Tuning a minibinder against a TraR/DksA zinc finger protein

The target is a TraR/DksA C4-type zinc finger protein from Myxococcota, possibly a single domain of it: MTPHAEEAEELSPEEIEALRLTLGSLKLELKSQIEASAAAAQPVELDQQAVGRLSRMDSLQSQQMAKATRQQLSLRLAQCSAALLCVERGVYGLCRSCEEPIGIARLTAKPEAAFCLECQNSADRR

The starting binder has 91 residues: RSEAERLFVDLAQAAADAIQEAQRRDPDAVALAEFDDELQRLRRRAEEGESRRFVLRLPLEGVDGTEFAITITMRPGEPPKVERGPRRRRQ

In silico complex, binder last:
Amino acid sequence: MTPHAEEAEELSPEEIEALRLTLGSLKLELKSQIEASAAAAQPVELDQQAVGRLSRMDSLQSQQMAKATRQQLSLRLAQCSAALLCVERGVYGLCRSCEEPIGIARLTAKPEAAFCLECQNSADRR
Amino acid sequence: RSEAERLFVDLAQAAADAIQEAQRRDPDAVALAEFDDELQRLRRRAEEGESRRFVLRLPLEGVDGTEFAITITMRPGEPPKVERGPRRRRQ
Repeated sequence: MTPHAEEAEELSPEEIEALRLTLGSLKLELKSQIEASAAAAQPVELDQQAVGRLSRMDSLQSQQMAKATRQQLSLRLAQCSAALLCVERGVYGLCRSCEEPIGIARLTAKPEAAFCLECQNSADRR
Repeated sequence: RSEAERLFVDLAQAAADAIQEAQRRDPDAVALAEFDDELQRLRRRAEEGESRRFVLRLPLEGVDGTEFAITITMRPGEPPKVERGPRRRRQ
């Protein structure tokens, strides 16, 4: 811990509100992308819709990318939902494990983060 | 602000944990977005009346079109109970 800077430890009300809006937008985007990727992953019955050959090739490529992307998106969606509920309870920005502030720098990069870097790195080790 | 709201936050956090763990065991597992709609339904029930028990079902797809669900149960004063349901093939 270290350089003493109070703003680096806790979020201001303005920072919390900005991150709440970001989380809301991110959550909507993630849901939209998951729903679109589910449609792309379905068996394609589009030849009767007069779709072109390019659409068929794009559908196969999109299906493969959608599977890998959906794994990532669905985890992030759950994390966003939990983070928004933490905002409502007034505990957003505190590490779930050690209860110390996560910090504005980390939350700006990943607003859905639930752990400070130290606790996240500890969990990732094995 | 009620004890139910605390349990609901814990439930949502447990859902994220369960999805992450499922993906570690099965890299092809994908949680379906419908879990979020169910989470919102449970939230409304918590807001409309007190519930001592929240149950969230997380449907997942695995490889080869198999499906399974993780069920998370939260009760006051208890840690989340996470149960993995049977894997079955889609029709």

The site is mostly helical. The binder's first helix lies along target Leu75, Ala78, Ala82, Leu85 and Cys86, and reaches Arg96 in a target loop. The binder's next loop passes target Arg70 and Gln71, while its second helix faces target Lys27, Lys31, Ile34, Leu77 and Glu88. All structures and binding changes here are computed predictions, and none has been measured. Each round is compared with the parent sequence, meaning the best design so far, and every swap is in the binder.

Following Asp36→Ser in round 1, the binder is predicted to bind far more weakly. Asp36, on the second helix, forms salt bridges with target Lys27 and Lys31 and a hydrogen bond with target Ser81. Serine manages only a hydrogen bond to Lys27. Binder Glu34 picks up the abandoned Lys31, but that apparently cannot replace a carboxylate placed between the lysines.

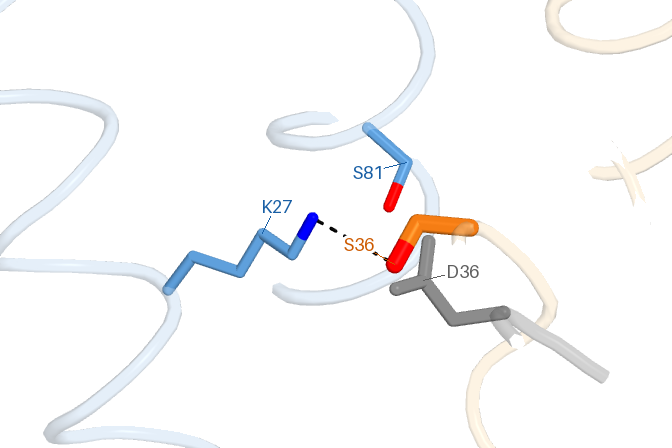
Asp36→Ser near target Lys27 and Ser81, with the old binder laid onto the new pose, the old side chain gray, the new one orange and target residues blue. Dashes in these pictures mark polar contacts in a single prediction; the discussion ignores those that don't recur across predictions.

Against the parent sequence, Asp17→Glu is predicted to leave a far poorer binder in round 2. Asp17, on the first helix, makes a salt bridge with target Arg96. Glutamate keeps the charge and adds just one methylene, yet the variant cannot be placed reliably on the target. Reach may matter here, though there are no trustworthy new contacts to check.

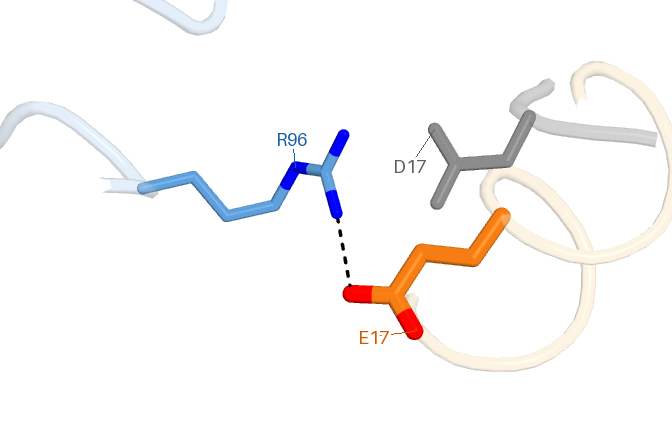
Asp17→Glu beside target Arg96.

In round 3, Gln13→Phe raises predicted affinity. Gln13, on the first helix, rests against target Arg96 alone, whereas phenylalanine also reaches target Ala82, Cys86 and Ala114. The ring probably fills a largely nonpolar recess that the amide leaves open. The backbone of binder Ala29 also gains a hydrogen bond to target Gln71. This variant becomes the parent sequence.

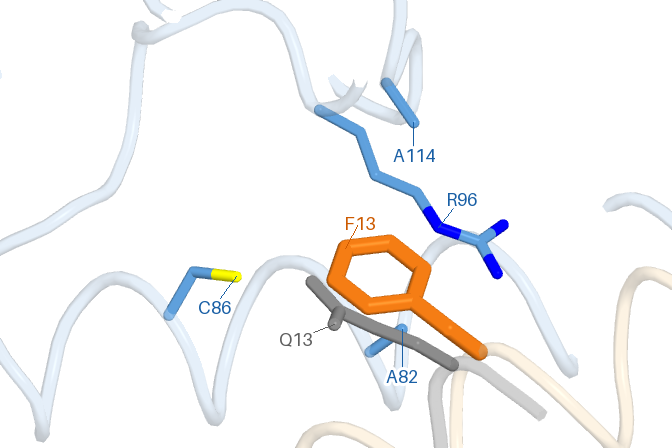
Gln13→Phe among target Ala82, Cys86, Arg96 and Ala114.

The round 4 variant, Phe13→His/Val30→Leu/Phe35→Ile, is modelled as a badly compromised binder. The smaller, more polar histidine touches only target Arg96. On the second helix, Ile35 keeps target Ala78 but loses Leu77, while Leu30 in the loop adds target Gln71. Binder Glu61 also loses its salt bridge to target Arg70. Reduced nonpolar packing is a likely cause, but no single swap can be blamed.

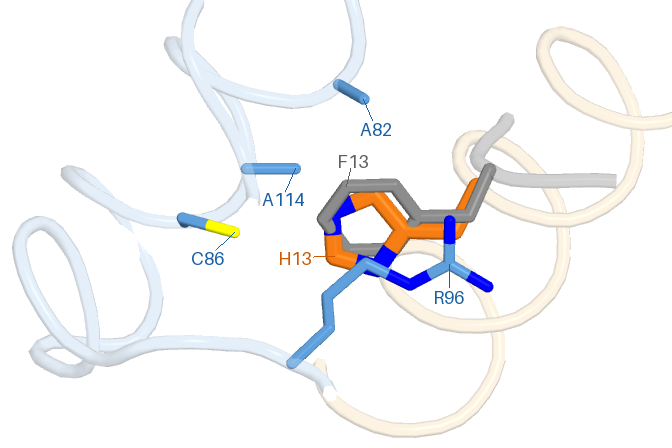
Phe13→His among target Ala82, Cys86, Arg96 and Ala114.

For Arg52→Glu in round 5, predicted affinity is essentially unaltered. Neither side chain makes a lasting contact with the target from this loop position, which probably explains why even a charge reversal is tolerated. The parent sequence keeps Arg52.

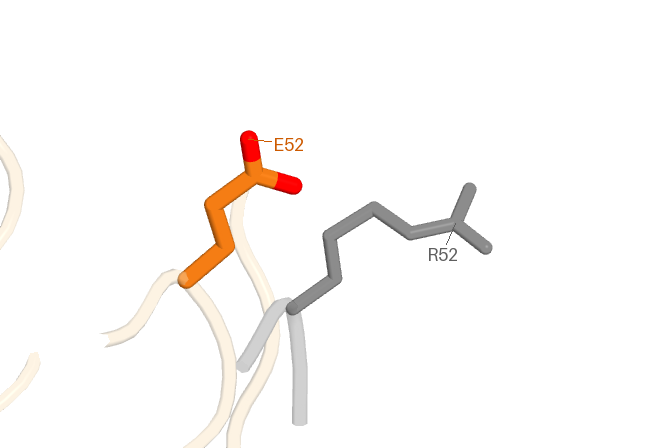
Arg52→Glu, with no target residue close enough to draw.

Following Val9→Thr/Gly62→Ala/Val63→Ala in round 6, the binder is expected to bind more weakly. Val9, on the first helix, sits against target Leu85, Cys86 and Arg89. Threonine has a similar shape but trades a methyl for a hydroxyl, and the Cys86 contact disappears. Binder position 62 stays disengaged and 63 still only grazes target Lys67, so position 9 is the natural suspect, although it is not tested alone.

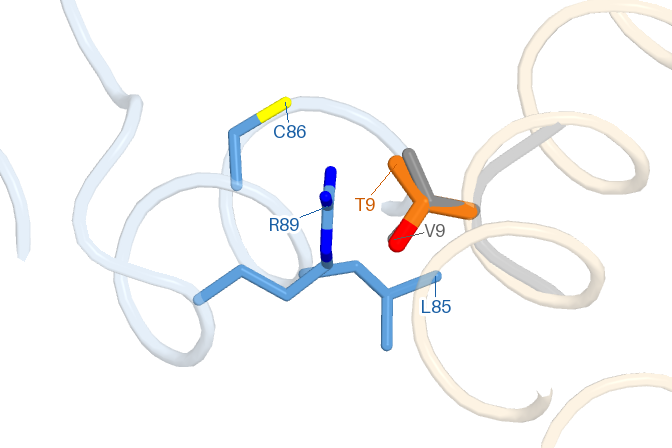
Val9→Thr beside target Leu85, Cys86 and Arg89.

In round 7, Phe8→Leu/Ala31→Ile/Arg43→Ser is predicted to make a far poorer binder. Arg43, on the second helix, lies against target Leu85 and pairs with target Glu88. Serine loses the salt bridge and hardly reaches the leucine. Binder Leu8 now meets target Arg89, and Ile31 preserves a backbone hydrogen bond to target Ser74. Losing the long arginine plausibly contributes, despite a new salt bridge between binder Glu47 and target Arg89.

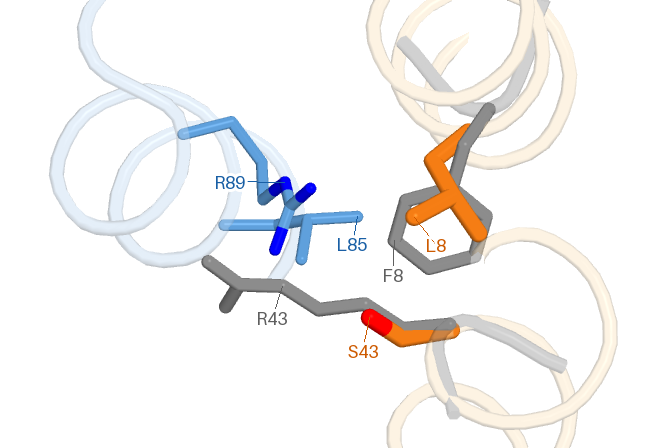
Arg43→Ser and Phe8→Leu near target Leu85 and Arg89, with the old binder laid onto the new pose.

With the parent sequence as the baseline, Leu39→Met lowers predicted affinity in round 8. This second-helix residue goes from brushing target Ser81 to brushing target Leu85. Such faint contacts do not explain the drop, though flexible methionine may support the helix less well than branched leucine.

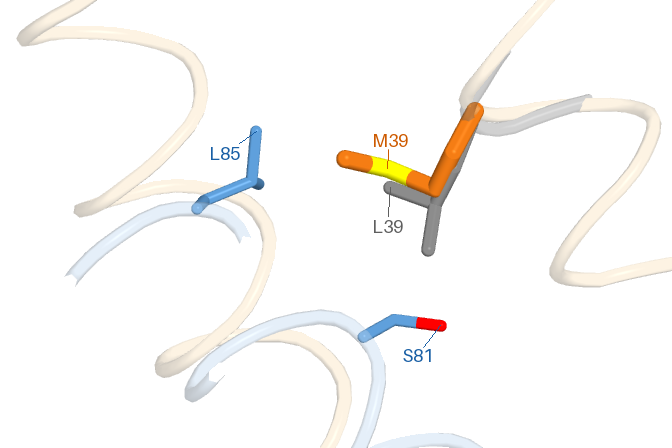
Leu39→Met near target Ser81 and Leu85.

Round 9's variant, Asp36→Pro, comes out as a severely compromised binder in the prediction. Proline touches target Leu77 but gives up aspartate's links to target Lys27, Lys31 and Ser81, and binder Phe35 loses its own hold on that leucine. Proline may also distort the helix. Still, both serine and proline remove the negative charge, which is the simplest shared explanation.

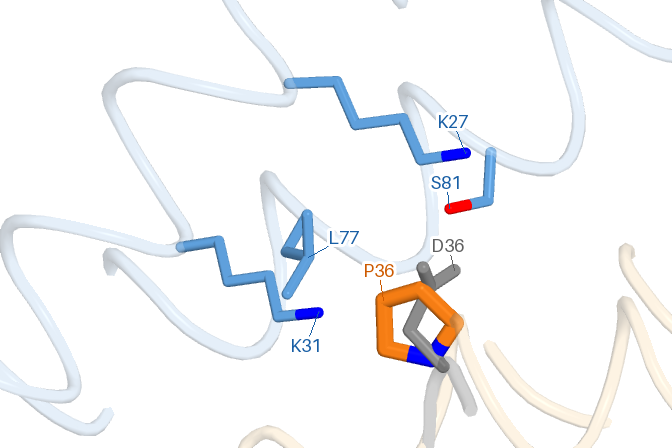
Asp36→Pro among target Lys27, Lys31, Leu77 and Ser81.

For Arg43→Phe in round 10, computed affinity is reduced. The ring maintains contact with target Leu85 but cannot form the salt bridge to target Glu88, and binder Val9 slips off Leu85. Together with round 7, this suggests that arginine suits the spot by offering a hydrocarbon stem to the leucine and a charged tip to the glutamate.

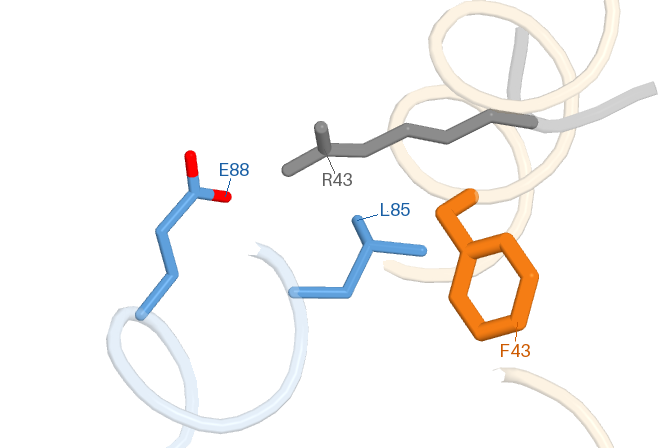
Arg43→Phe beside target Leu85 and Glu88.

Following Gln23→Met in round 11, predicted binding is far weaker. Gln23, late in the first helix, rests on target Gln71, and methionine keeps that contact while adding target Ser74. The losses are farther away, where binder Ala33 leaves target Ile34 and binder Asp37 loses its salt bridge to target Lys31. A local gain may therefore come at the price of shifting the second helix.

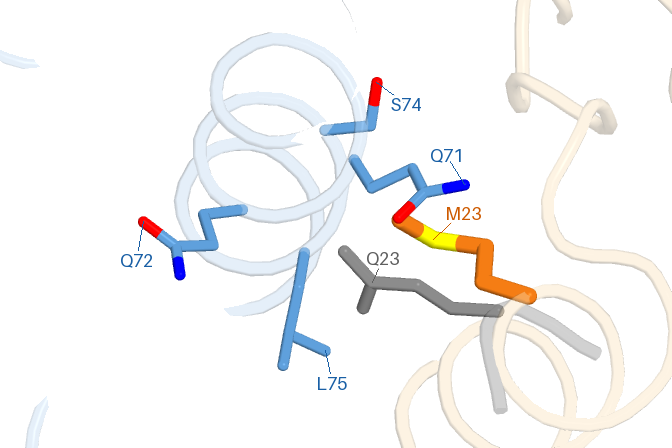
Gln23→Met near target Gln71, Gln72, Ser74 and Leu75, with the old binder laid onto the new pose.

Against the parent sequence, round 12's Glu5→Leu/Pro27→Ala/Val63→Pro is predicted to give a poorer binder. Leu5, on the first helix, gains packing against target Glu88 and Arg89. In the binder's loops, Ala27 makes a backbone hydrogen bond to target Gln71 as Ala29 loses one, and Pro63 no longer skims target Lys67. Binder Glu61 also parts from target Arg70. These losses may outweigh the new packing, but the swaps cannot be separated.

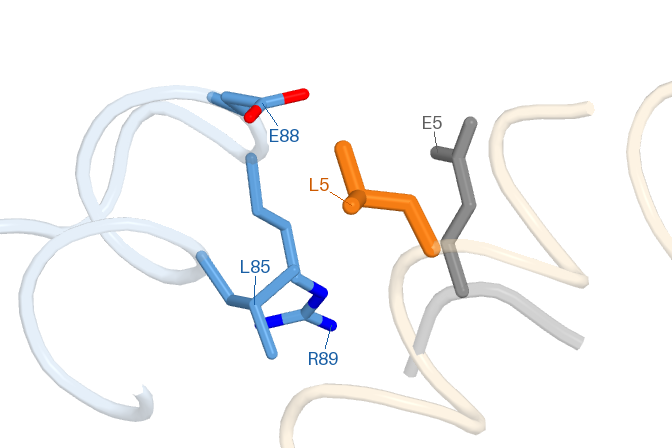
Glu5→Leu near target Leu85, Glu88 and Arg89.

In round 13, Arg6→Ile lowers modelled affinity. Arg6, on the first helix, lies against target Arg89, putting positive charges close together. Isoleucine keeps the packing and removes the apparent repulsion, so the contacts do not account for the result. A like-charge pair in a model is not necessarily worth removing.

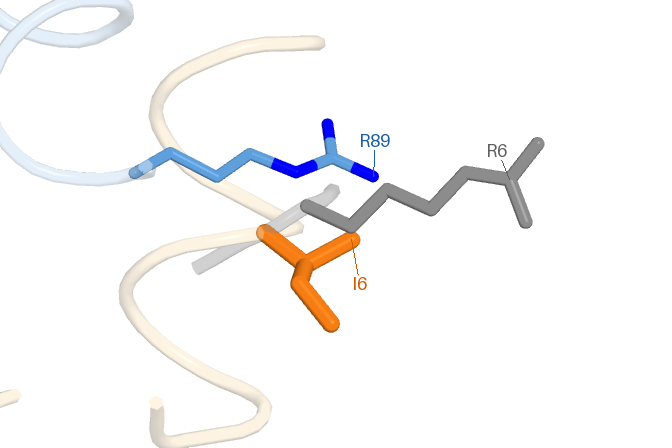
Arg6→Ile beside target Arg89.

The round 14 variant, Phe8→Tyr/Asp17→Ala/Phe35→Glu, is predicted to be a heavily compromised binder. No dependable bound arrangement emerges, so only the old contacts offer clues. Alanine cannot reproduce Asp17's salt bridge to target Arg96, and glutamate puts a charge where Phe35 covers nonpolar target Leu77 and Ala78. Either could be costly, while binder Phe8 has only a glancing contact with target Leu85 to lose.

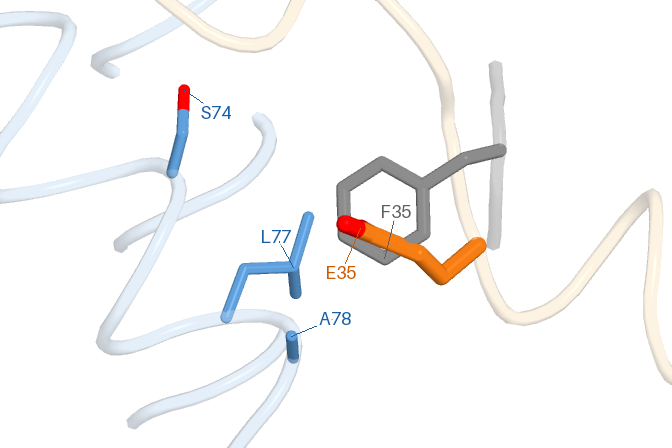
Phe35→Glu near target Ser74, Leu77 and Ala78, with the variant laid onto the earlier design's pose.

For Phe35→Trp in round 15, expected affinity is about the same. Tryptophan covers target Leu77 and Ala78 just as phenylalanine does. The patch seems to accept a larger aromatic ring without rewarding the extra bulk, and the parent sequence keeps Phe35.

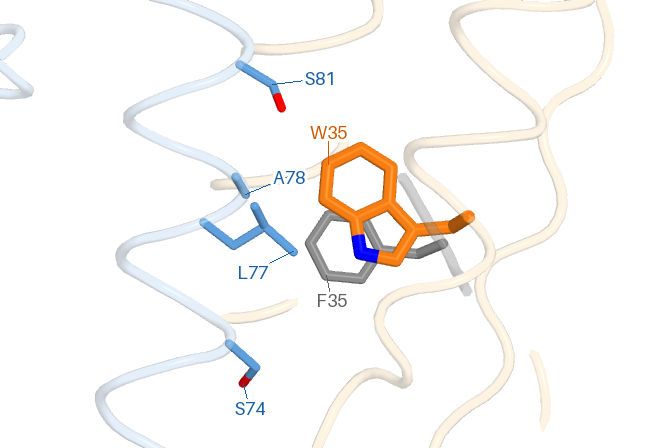
Phe35→Trp among target Ser74, Leu77, Ala78 and Ser81.

Following Asp26→Met/Ala31→Pro/Glu61→Gln in round 16, the binder is predicted to bind far more weakly. Proline, which has no backbone NH, replaces Ala31's hydrogen bond to target Ser74 with simple packing. Neutral Gln61, on the first strand, drops the salt bridge to target Arg70, while position 26 remains at the fringe of target Gln71. Binder Ala16 and Ala33 lose packing too. Both polar losses could matter, but neither is isolated.

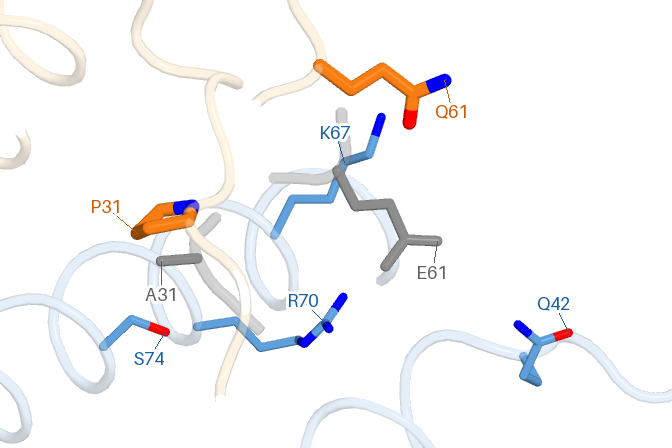
Ala31→Pro and Glu61→Gln near target Gln42, Lys67, Arg70 and Ser74.

In round 17, Phe8→Leu/Ala29→Ile/Glu47→Arg is predicted to make a better binder. Leu8 still only grazes target Leu85, Ile29 keeps the loop's backbone hydrogen bond to target Gln71, and position 47 on the second helix has no persistent target contact before or after. Binder Arg43 gains packing against target Glu88, but the contacts otherwise explain little. All three swaps enter the parent sequence and share the credit.

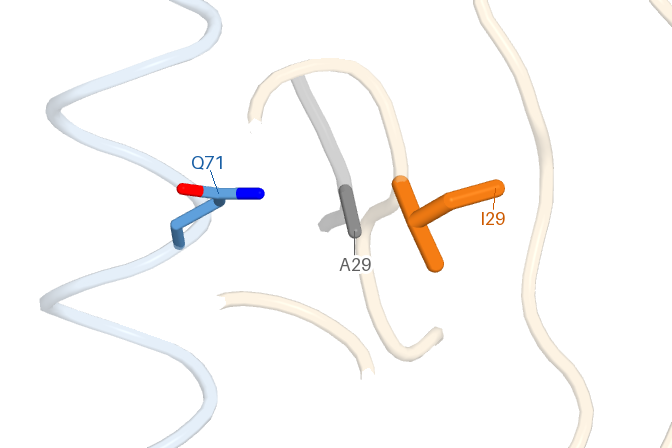
Ala29→Ile beside target Gln71.

With that new baseline, Glu5→Asp/Ile19→Ser/Ala33→Ile sharply lowers predicted affinity in round 18. On the first helix, small, polar Ser19 gives up isoleucine's packing against target Leu75. The bulkier Ile33 meets target Glu35 instead of Ile34. Asp5 gains a salt bridge to target Arg89, and target Arg96 switches from binder Asp17 to Asp10. The new charge pairs apparently do not compensate for the disturbed nonpolar contacts.

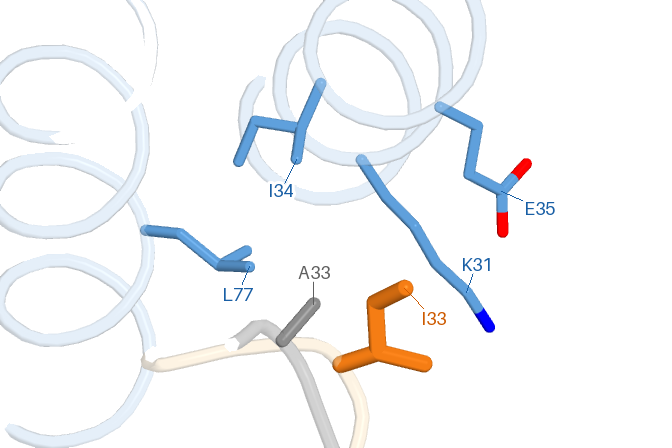
Ala33→Ile near target Lys31, Ile34, Glu35 and Leu77.

Round 19's variant, Glu34→Gln, is modelled as a much weaker binder. Neither residue holds a stable target contact from this second-helix position, yet binder Arg6, Ala16 and Ile19 lose their packing against target Arg89, Ala78 and Leu75, respectively. Local contacts do not explain this. The negative charge may help orient the binder near the target's lysines, but that is conjecture.

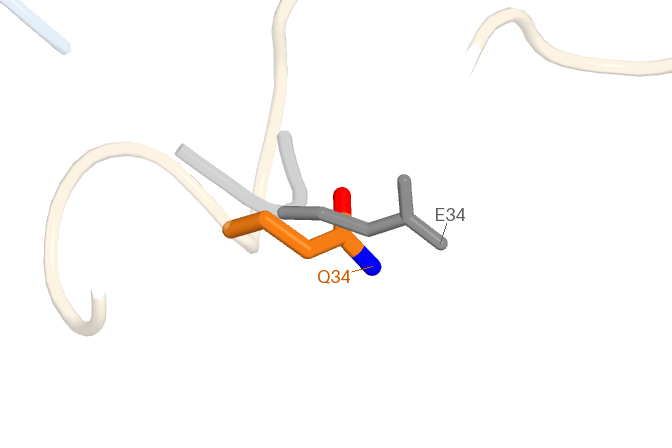
Glu34→Gln, with no target residue close enough to draw.

The best design overall comes from round 17, carries Phe8→Leu/Gln13→Phe/Ala29→Ile/Glu47→Arg, and has a confidently modelled interface. It is predicted to bind far better than the starting design: RSEAERLLVDLAFAAADAIQEAQRRDPDIVALAEFDDELQRLRRRAREGESRRFVLRLPLEGVDGTEFAITITMRPGEPPKVERGPRRRRQ

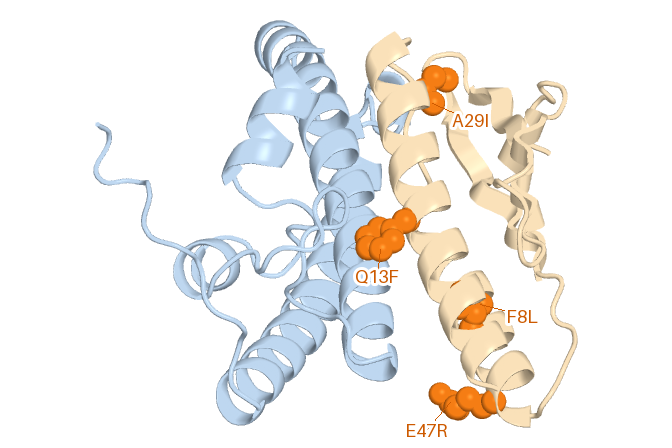
The whole final complex, with the target pale blue, the binder pale orange and the side chains that differ from the start as orange spheres.

For this target, the predictions favor a nonpolar binder face along the helix running from target Leu75 to Cys86. The clearest preference is phenylalanine at binder position 13, the only improvement traced to one swap. At binder position 35, either phenylalanine or tryptophan serves to cover target Leu77 and Ala78. Hydrophobic Val9 and Ile19 and a small Ala33 also look worth keeping in the binder, although that evidence comes from combined swaps.

Around that face, the predictions favor precisely placed charges: binder Asp36 for target Lys27 and Lys31, binder Asp17 for target Arg96, and binder Arg43 for target Glu88. The binder's loop appears best left free to make backbone hydrogen bonds to target Gln71 and Ser74. The results argue against neutralizing those charges, lengthening Asp17, or putting polar groups on the nonpolar face. They also favor retaining binder Arg6, Gln23, Glu34 and Leu39, where single swaps weaken predicted binding even though the direct contacts give little warning.